Minibinder variants against a CdiI immunity protein domain-containing protein

The target is a CdiI immunity protein domain-containing protein from Gammaproteobacteria.

Target sequence: MKNDEKVVSAIFEELFFDNLPRYKNLLSGNLSVGSDAYSKASCVISNLGNEERDAIFSFLKLVIADTASVIFGTVDGSHFPNGIIEDFKLMYGTDEIQGCLQDYFIAQAEAAGTYK

Starting binder sequence: MEEIIEKIKYLLKKASRELSELPHYEFYRKLREGIMEFKALVKAYRKYEEAGGEDEELEEYIYERLEEVYENLKERIEEVKEEVKEALSQ

The two are predicted to dock like this:
Amino acid sequence: MKNDEKVVSAIFEELFFDNLPRYKNLLSGNLSVGSDAYSKASCVISNLGNEERDAIFSFLKLVIADTASVIFGTVDGSHFPNGIIEDFKLMYGTDEIQGCLQDYFIAQAEAAGTYK
Amino acid sequence: MEEIIEKIKYLLKKASRELSELPHYEFYRKLREGIMEFKALVKAYRKYEEAGGEDEELEEYIYERLEEVYENLKERIEEVKEEVKEALSQ
Repeated sequence: MKNDEKVVSAIFEELFFDNLPRYKNLLSGNLSVGSDAYSKASCVISNLGNEERDAIFSFLKLVIADTASVIFGTVDGSHFPNGIIEDFKLMYGTDEIQGCLQDYFIAQAEAAGTYK
Repeated sequence: MEEIIEKIKYLLKKASRELSELPHYEFYRKLREGIMEFKALVKAYRKYEEAGGEDEELEEYIYERLEEVYENLKERIEEVKEEVKEALSQ
């Protein structure tokens, strides 16, 4: 596996197989105390049925995927936020890996059913 | 060379704003071929510059391909605009 694919796959797994389940556990069955964004979201979600919760978490997958895709695209030179005029290089050790990050990410997200 | 590169960046930035009805992944996928070719040509040109930049035939080839990418992206963007317009009217 080439380093650009390896880095993207590792980040994909971190986002969807580690971080997202943590949010599900925190919001669906493990109430936190306090007035922060997590506590407020937990309160709202705890009053929903399973179908409503599934819809929310499916949408969260889309938000996470689009956010990651924007970042990868910006580094790759396919997305151009306001004020960004120079080209990026992304180094993994001594290996320059930018260029196809967004493509590998979207392909992996598609294969996982993220956009359905 | 920098002028055509900037023209394509501007074209894509403008298209992204004009097609804000599309989710980000759909915008990218609809323009993917042109974006991928653009990125590959820019990367090739940057490596050419780093190597000293003394091959007029290669430089002209890259420029001509970038001009072609520009025109193809313009056409594709108009196609995508028509697709979105039709979808919204149904």

All structures and binding effects described here are computed, and none is measured.

1. The first candidate makes the swap M36Q on the starting binder, which serves as the template. Met36 rests against target Asp103. Predicted affinity is about level, and the template stays. Gln36 keeps the same contact, which suggests that either long, unbranched side chain fits here.

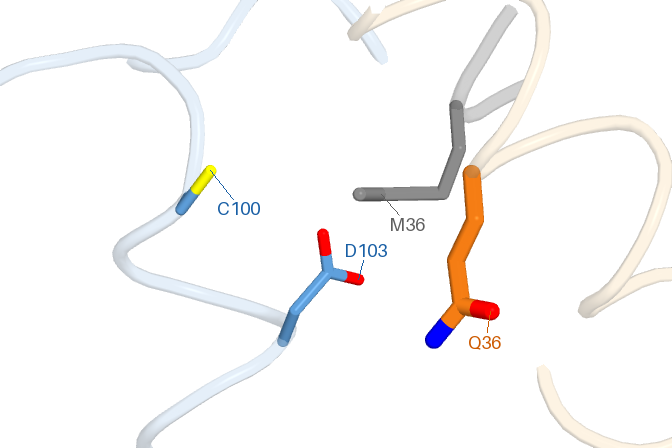
M36Q beside target Cys100 and Asp103, with the old side chain gray, the new one orange and target residues blue. Dashes in these pictures mark polar contacts in a single prediction; the description keeps to bonds found in a majority of the models.

2. K9A, K13Y and I35R come together. Lys9 lies against target Phe80 and pairs with Asp87, Lys13 hydrogen-bonds to target Asn82, and Ile35 touches target Ser78. Predicted binding is greatly diminished. No reliable bound model emerges, so the removed salt bridge is only one possible cause.

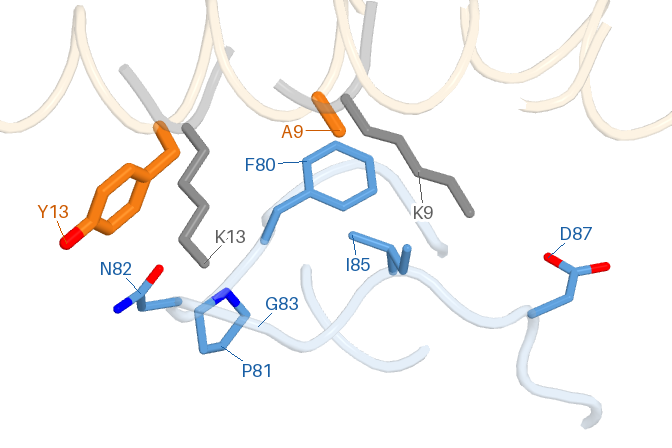
K13Y and K9A near target Phe80, Asn82 and Asp87.

3. K13L and R17A replace two hydrogen-bond partners of target Asn82, while F38H changes a ring that grazes target Gly77 and Phe80. The set appears inconsequential for modelled binding. Leu13 only brushes the target, and Ala17 and His38 make no lasting contact. The Asn82 bonds may be dispensable, or offset by new packing of binder Lys9 and Tyr10 against target Ile85.

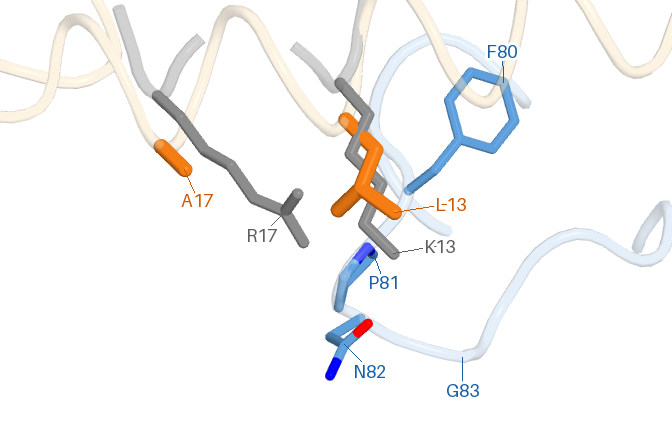
K13L and R17A near target Phe80, Pro81 and Asn82.

4. L12R replaces a leucine that sits against target Phe80. The swap is predicted to make the binder less sticky. Its placement is uncertain, but a long, charged side chain probably suits this aromatic contact less well than leucine does.

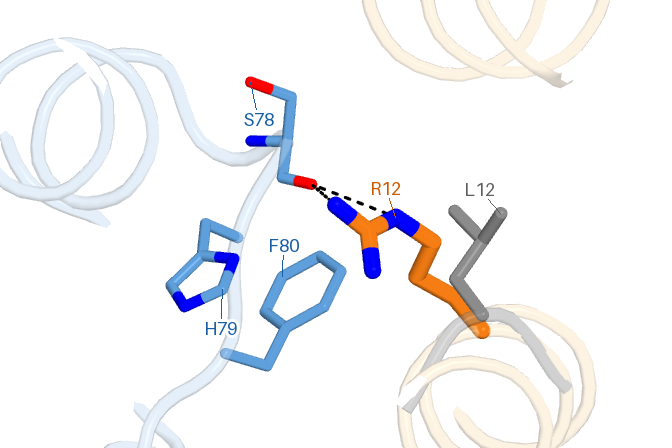
L12R beside target Ser78, His79 and Phe80.

5. K9E reverses the charge facing target Asp87. Y28F removes a hydroxyl bonded to target Asp103, and R32V removes a salt bridge to that same aspartate. The result is a loss of predicted affinity. There is no dependable structure, though poorer pairing with the target's acidic residues is a plausible reason.

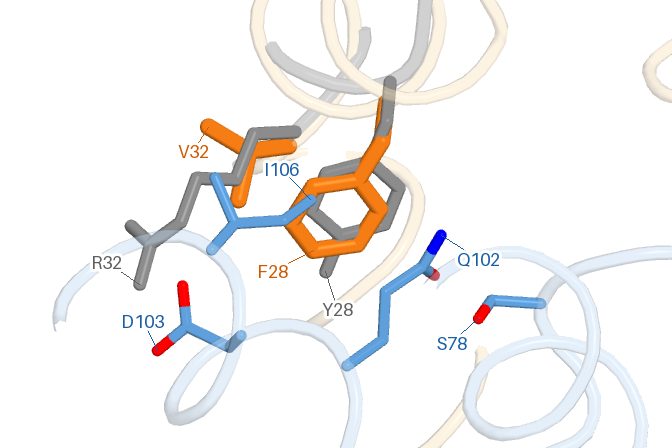
Y28F and R32V near target Gln102, Asp103 and Ile106.

6. This candidate combines L12I, Y28N and K39H. Leu12 touches target Phe80, Tyr28 lies across target Gln102, Asp103 and Ile106, and Lys39 pairs with target Asp76 and Asp103. Computed binding falls sharply. The complex cannot be modelled with confidence, and the three effects cannot be separated.

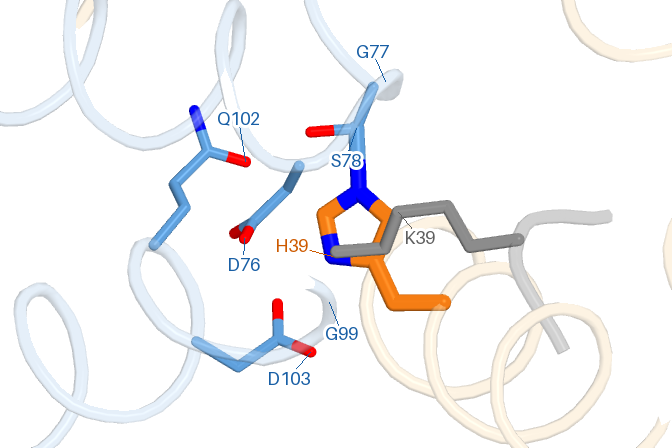
K39H among target Asp76, Ser78, Gly99 and Asp103.

7. E6F, K9H and Y25M alter a glancing contact with target Ile85, the salt bridge to target Asp87 and packing against target Tyr115, respectively. Together they appear highly detrimental to predicted binding. Without a trustworthy bound structure, the cause remains open.

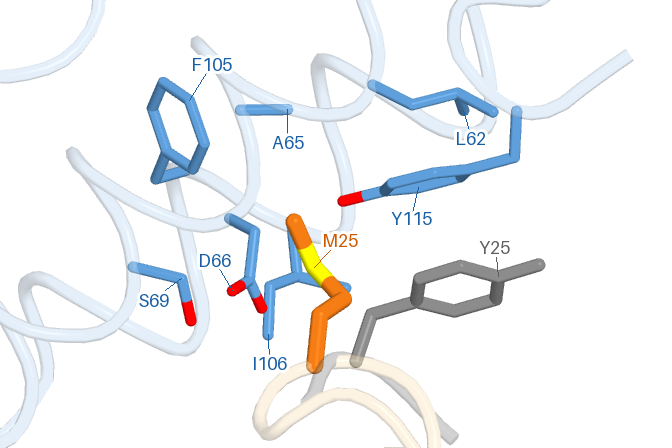
Y25M near target Asp66, Ile106 and Tyr115.

8. K9W and K39Y put aromatic rings in place of two lysines, the first paired with target Asp87 and the second with target Asp76 and Asp103. The binder is predicted to be far less sticky. No clear binding arrangement is found, and both added bulk and lost charge could contribute.

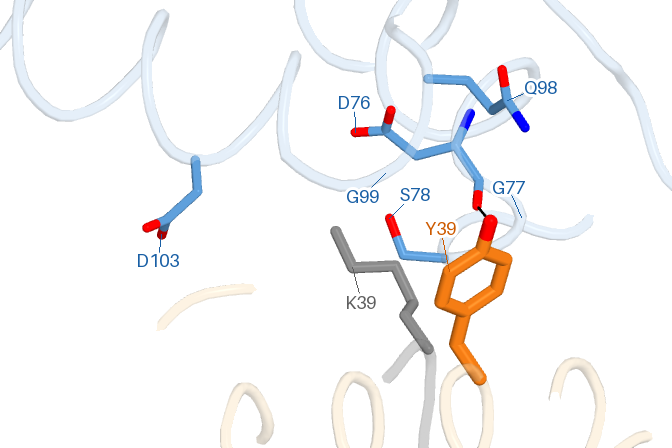
K39Y among target Asp76, Ser78, Gly99 and Asp103.

9. H24S shortens a histidine that touches target Asp66, Ser69, Val70 and His79 and hydrogen-bonds to Gln102. Predicted affinity is roughly unchanged. Ser24 only skims target Asp66 and Val70, so the histidine seems to add little despite its broad footprint.

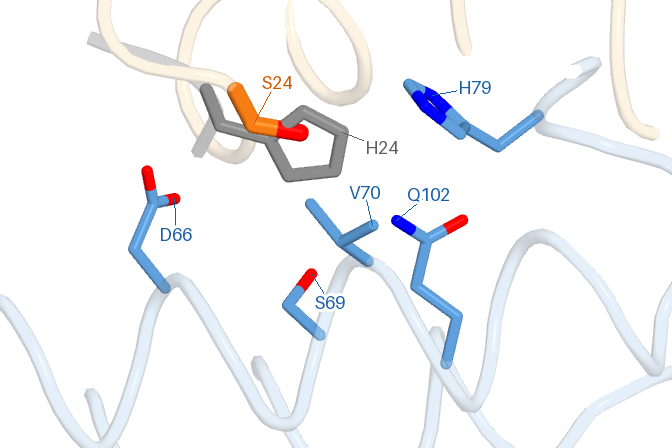
H24S near target Asp66, Ser69, Val70, His79 and Gln102.

10. K13G removes the side chain that leans on target Asn82 and hydrogen-bonds to it. Predicted binding is greatly enhanced, and this candidate becomes the template. Gly13 grazes target Phe80, binder Lys9 gains packing on target Ile85, and the backbone of binder His24 bonds to target Asp66. Removing bulk may let the first helix settle better against the target loop, but the contacts do not fully explain so large a gain.

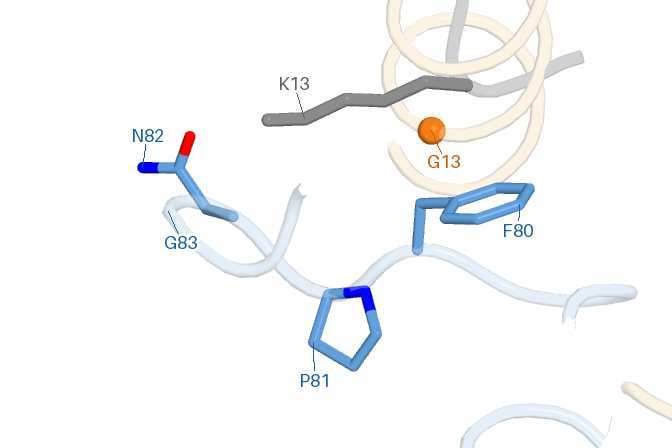
K13G beside target Phe80, Pro81, Asn82 and Gly83.

11. E6Y, Y25Q and V42H follow. Glu6 touches target Ile85, Tyr25 meets target Asp66 and Tyr115, and Val42 just reaches target Asp87. The swaps appear neutral for computed binding and are not kept. Gln25 adds hydrogen bonds to target Ser69 and Tyr115, and His42 bonds to target Asp87. Binder His24 meanwhile loses contacts, which may cancel any benefit.

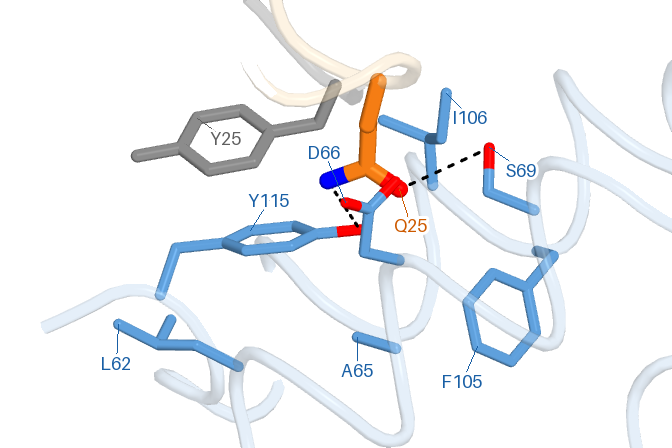
Y25Q near target Asp66, Ser69, Ile106 and Tyr115.

12. K9W is now tried alone. Lys9 lies along target Phe80 and Ile85, bonds to the Ile85 backbone and pairs with Asp87. The swap leaves the binder far less sticky in the prediction. No convincing complex forms, plausibly because a bulky, neutral ring cannot replace a slender chain with a charged tip.

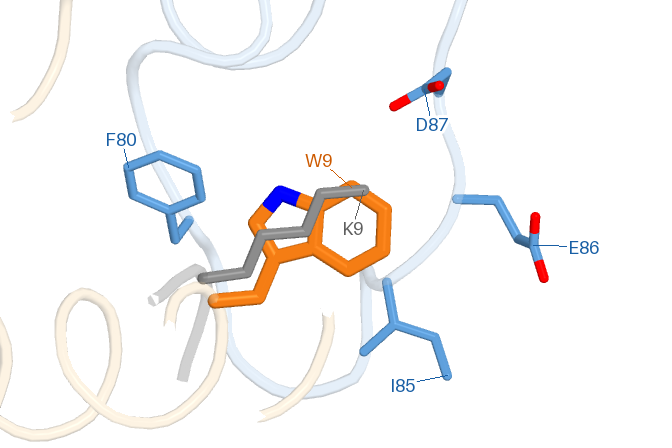
K9W beside target Phe80, Ile85, Glu86 and Asp87.

13. This candidate carries P23L, R29K and K39V. Pro23, in a binder loop, grazes target Asp66, and Arg29 pairs with target Glu110. Lys39 touches target Gly77 and bonds to Ser78 and the Gly99 backbone. Predicted affinity rises, and all three swaps enter the template. Leu23 reaches target Leu62, Lys29 keeps the salt bridge, and Val39 fits against target Ser78 and Gly99. New nonpolar packing may help, as may links from binder Lys43 and Glu50 to target Gln98 and Lys89, respectively.

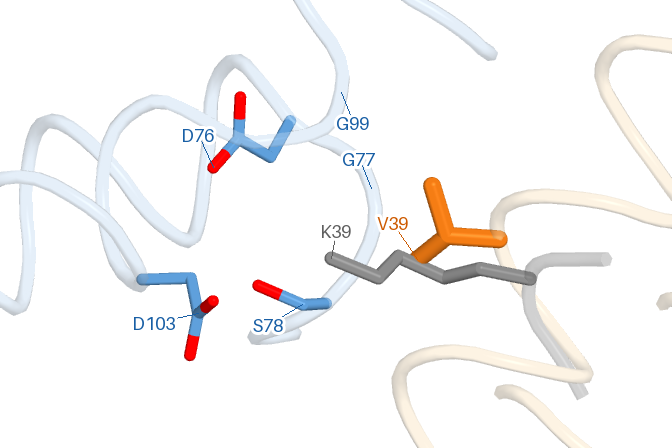
K39V among target Gly77, Ser78 and Gly99.

14. E6L and H24N change a glutamate that skims target Ile85 and a histidine resting on target Asp66 and Val70. Modelled binding is enhanced, and both swaps are carried forward. Leu6 packs against target Ile85, while Asn24 hydrogen-bonds to target Ser69, Gln102 and the Val70 backbone. The hydrophobic match, the compact amide's bonding or both could account for the gain.

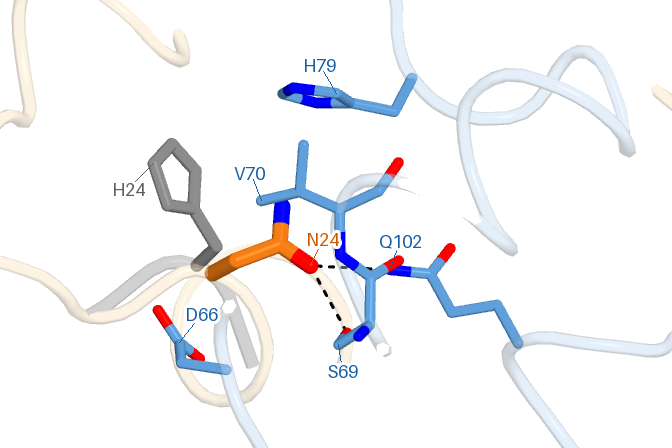
H24N near target Asp66, Ser69, Val70 and Gln102.

15. V39M and K43L replace the valine against target Ser78 and Gly99 and the lysine bonded to the target's Gln98 backbone. The pair appears detrimental to predicted binding. Met39 spreads onto target Asp76 and Gly77, but Leu43 holds no stable contact, and binder Glu50 loses target Lys89. The lost polar links may outweigh the extra packing.

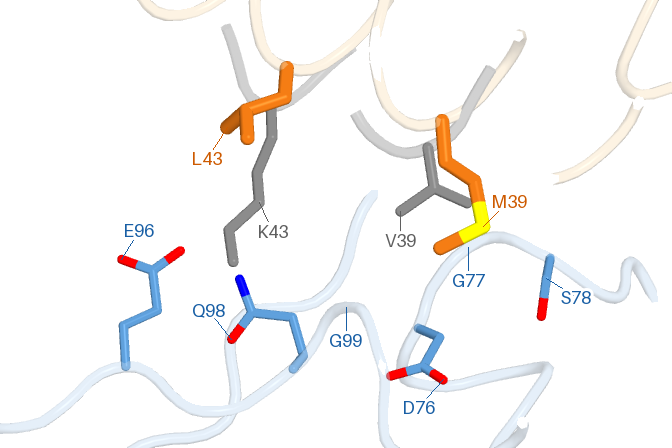
V39M and K43L near target Asp76, Ser78, Gln98 and Gly99.

16. R46K changes an arginine in the second helix that pairs with target Asp87. The binder is predicted to be about as sticky as before, so the template keeps arginine. Lys46 preserves the salt bridge, suggesting that either positive side chain serves.

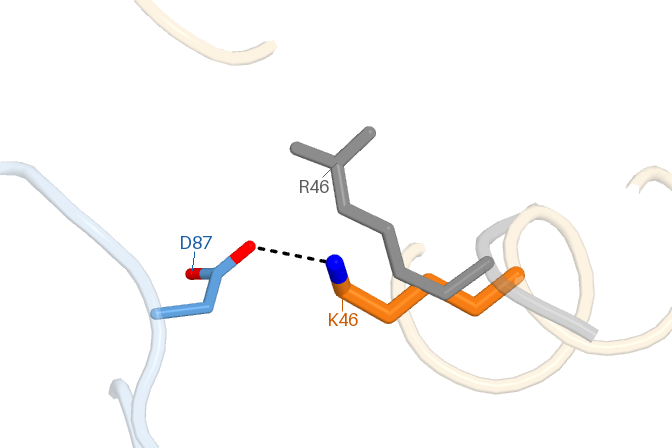
R46K beside target Asp87.

17. K9F and R46N remove both positive partners of target Asp87. R17L replaces an arginine that touches target Asn82 and bonds to the Phe80 backbone. Predicted affinity drops steeply. The binder cannot be placed reliably, but leaving that aspartate unpaired is a likely contributor.

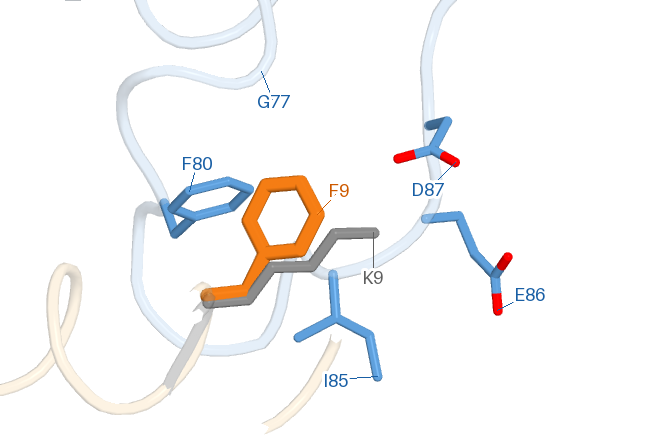
K9F, overlaid on the template's pose, near target Phe80, Ile85 and Asp87.

18. R17L, N24S and E50Y are combined. Arg17 meets target Phe80 and Asn82, Asn24 bonds to target Ser69, Val70 and Gln102, and Glu50 pairs with target Lys89. Computed binding is greatly diminished. Leu17 and Tyr50 find no consistent partner, and Ser24 keeps only bonds to target Asp66 and Ser69. The accumulated polar losses probably matter, though none is isolated.

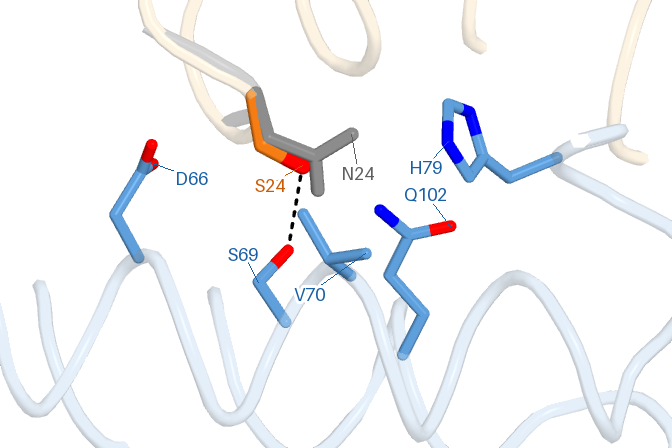
N24S near target Asp66, Ser69, Val70 and Gln102.

The best design overall is candidate 14, which carries E6L, K13G, P23L, H24N, R29K and K39V. It is predicted to bind far better than the start, and its interface is modelled with confidence.

Final binder sequence: MEEIILKIKYLLGKASRELSELLNYEFYKKLREGIMEFVALVKAYRKYEEAGGEDEELEEYIYERLEEVYENLKERIEEVKEEVKEALSQ

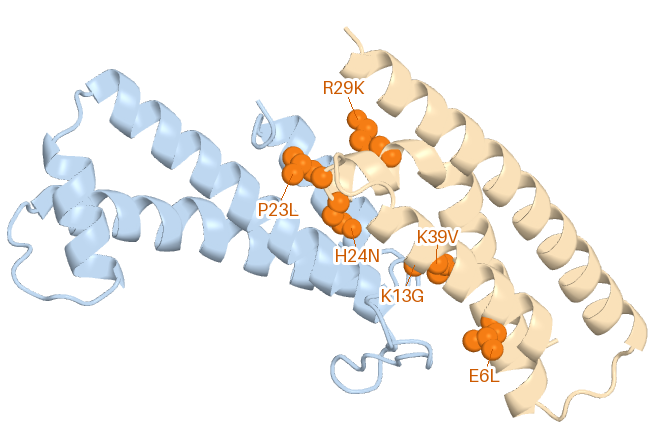
The final complex, with the target pale blue, the binder pale orange and side chains that differ from the start as orange spheres.

On the binder's first helix, the predictions favor Lys9 reaching target Asp87, Leu12 against target Phe80, and glycine at position 13 beside the target loop. Single swaps support all three choices. Combined swaps also favor nonpolar Leu6 and Leu23 against target Ile85 and Leu62, a compact Val39, and an amide at position 24 among target Ser69, Val70 and Gln102.

Along the second helix, the favored model has Tyr28 and Arg32 engaging target Asp103, positive residues at 29 and 46 facing target Glu110 and Asp87, and Lys43 and Glu50 holding target Gln98 and Lys89. Binder positions 36 and 46 tolerate the similar side chains tried. The predictions argue against replacing Lys9 or putting arginine at position 12 and, less directly, against rings at position 39 or giving up several polar contacts at once.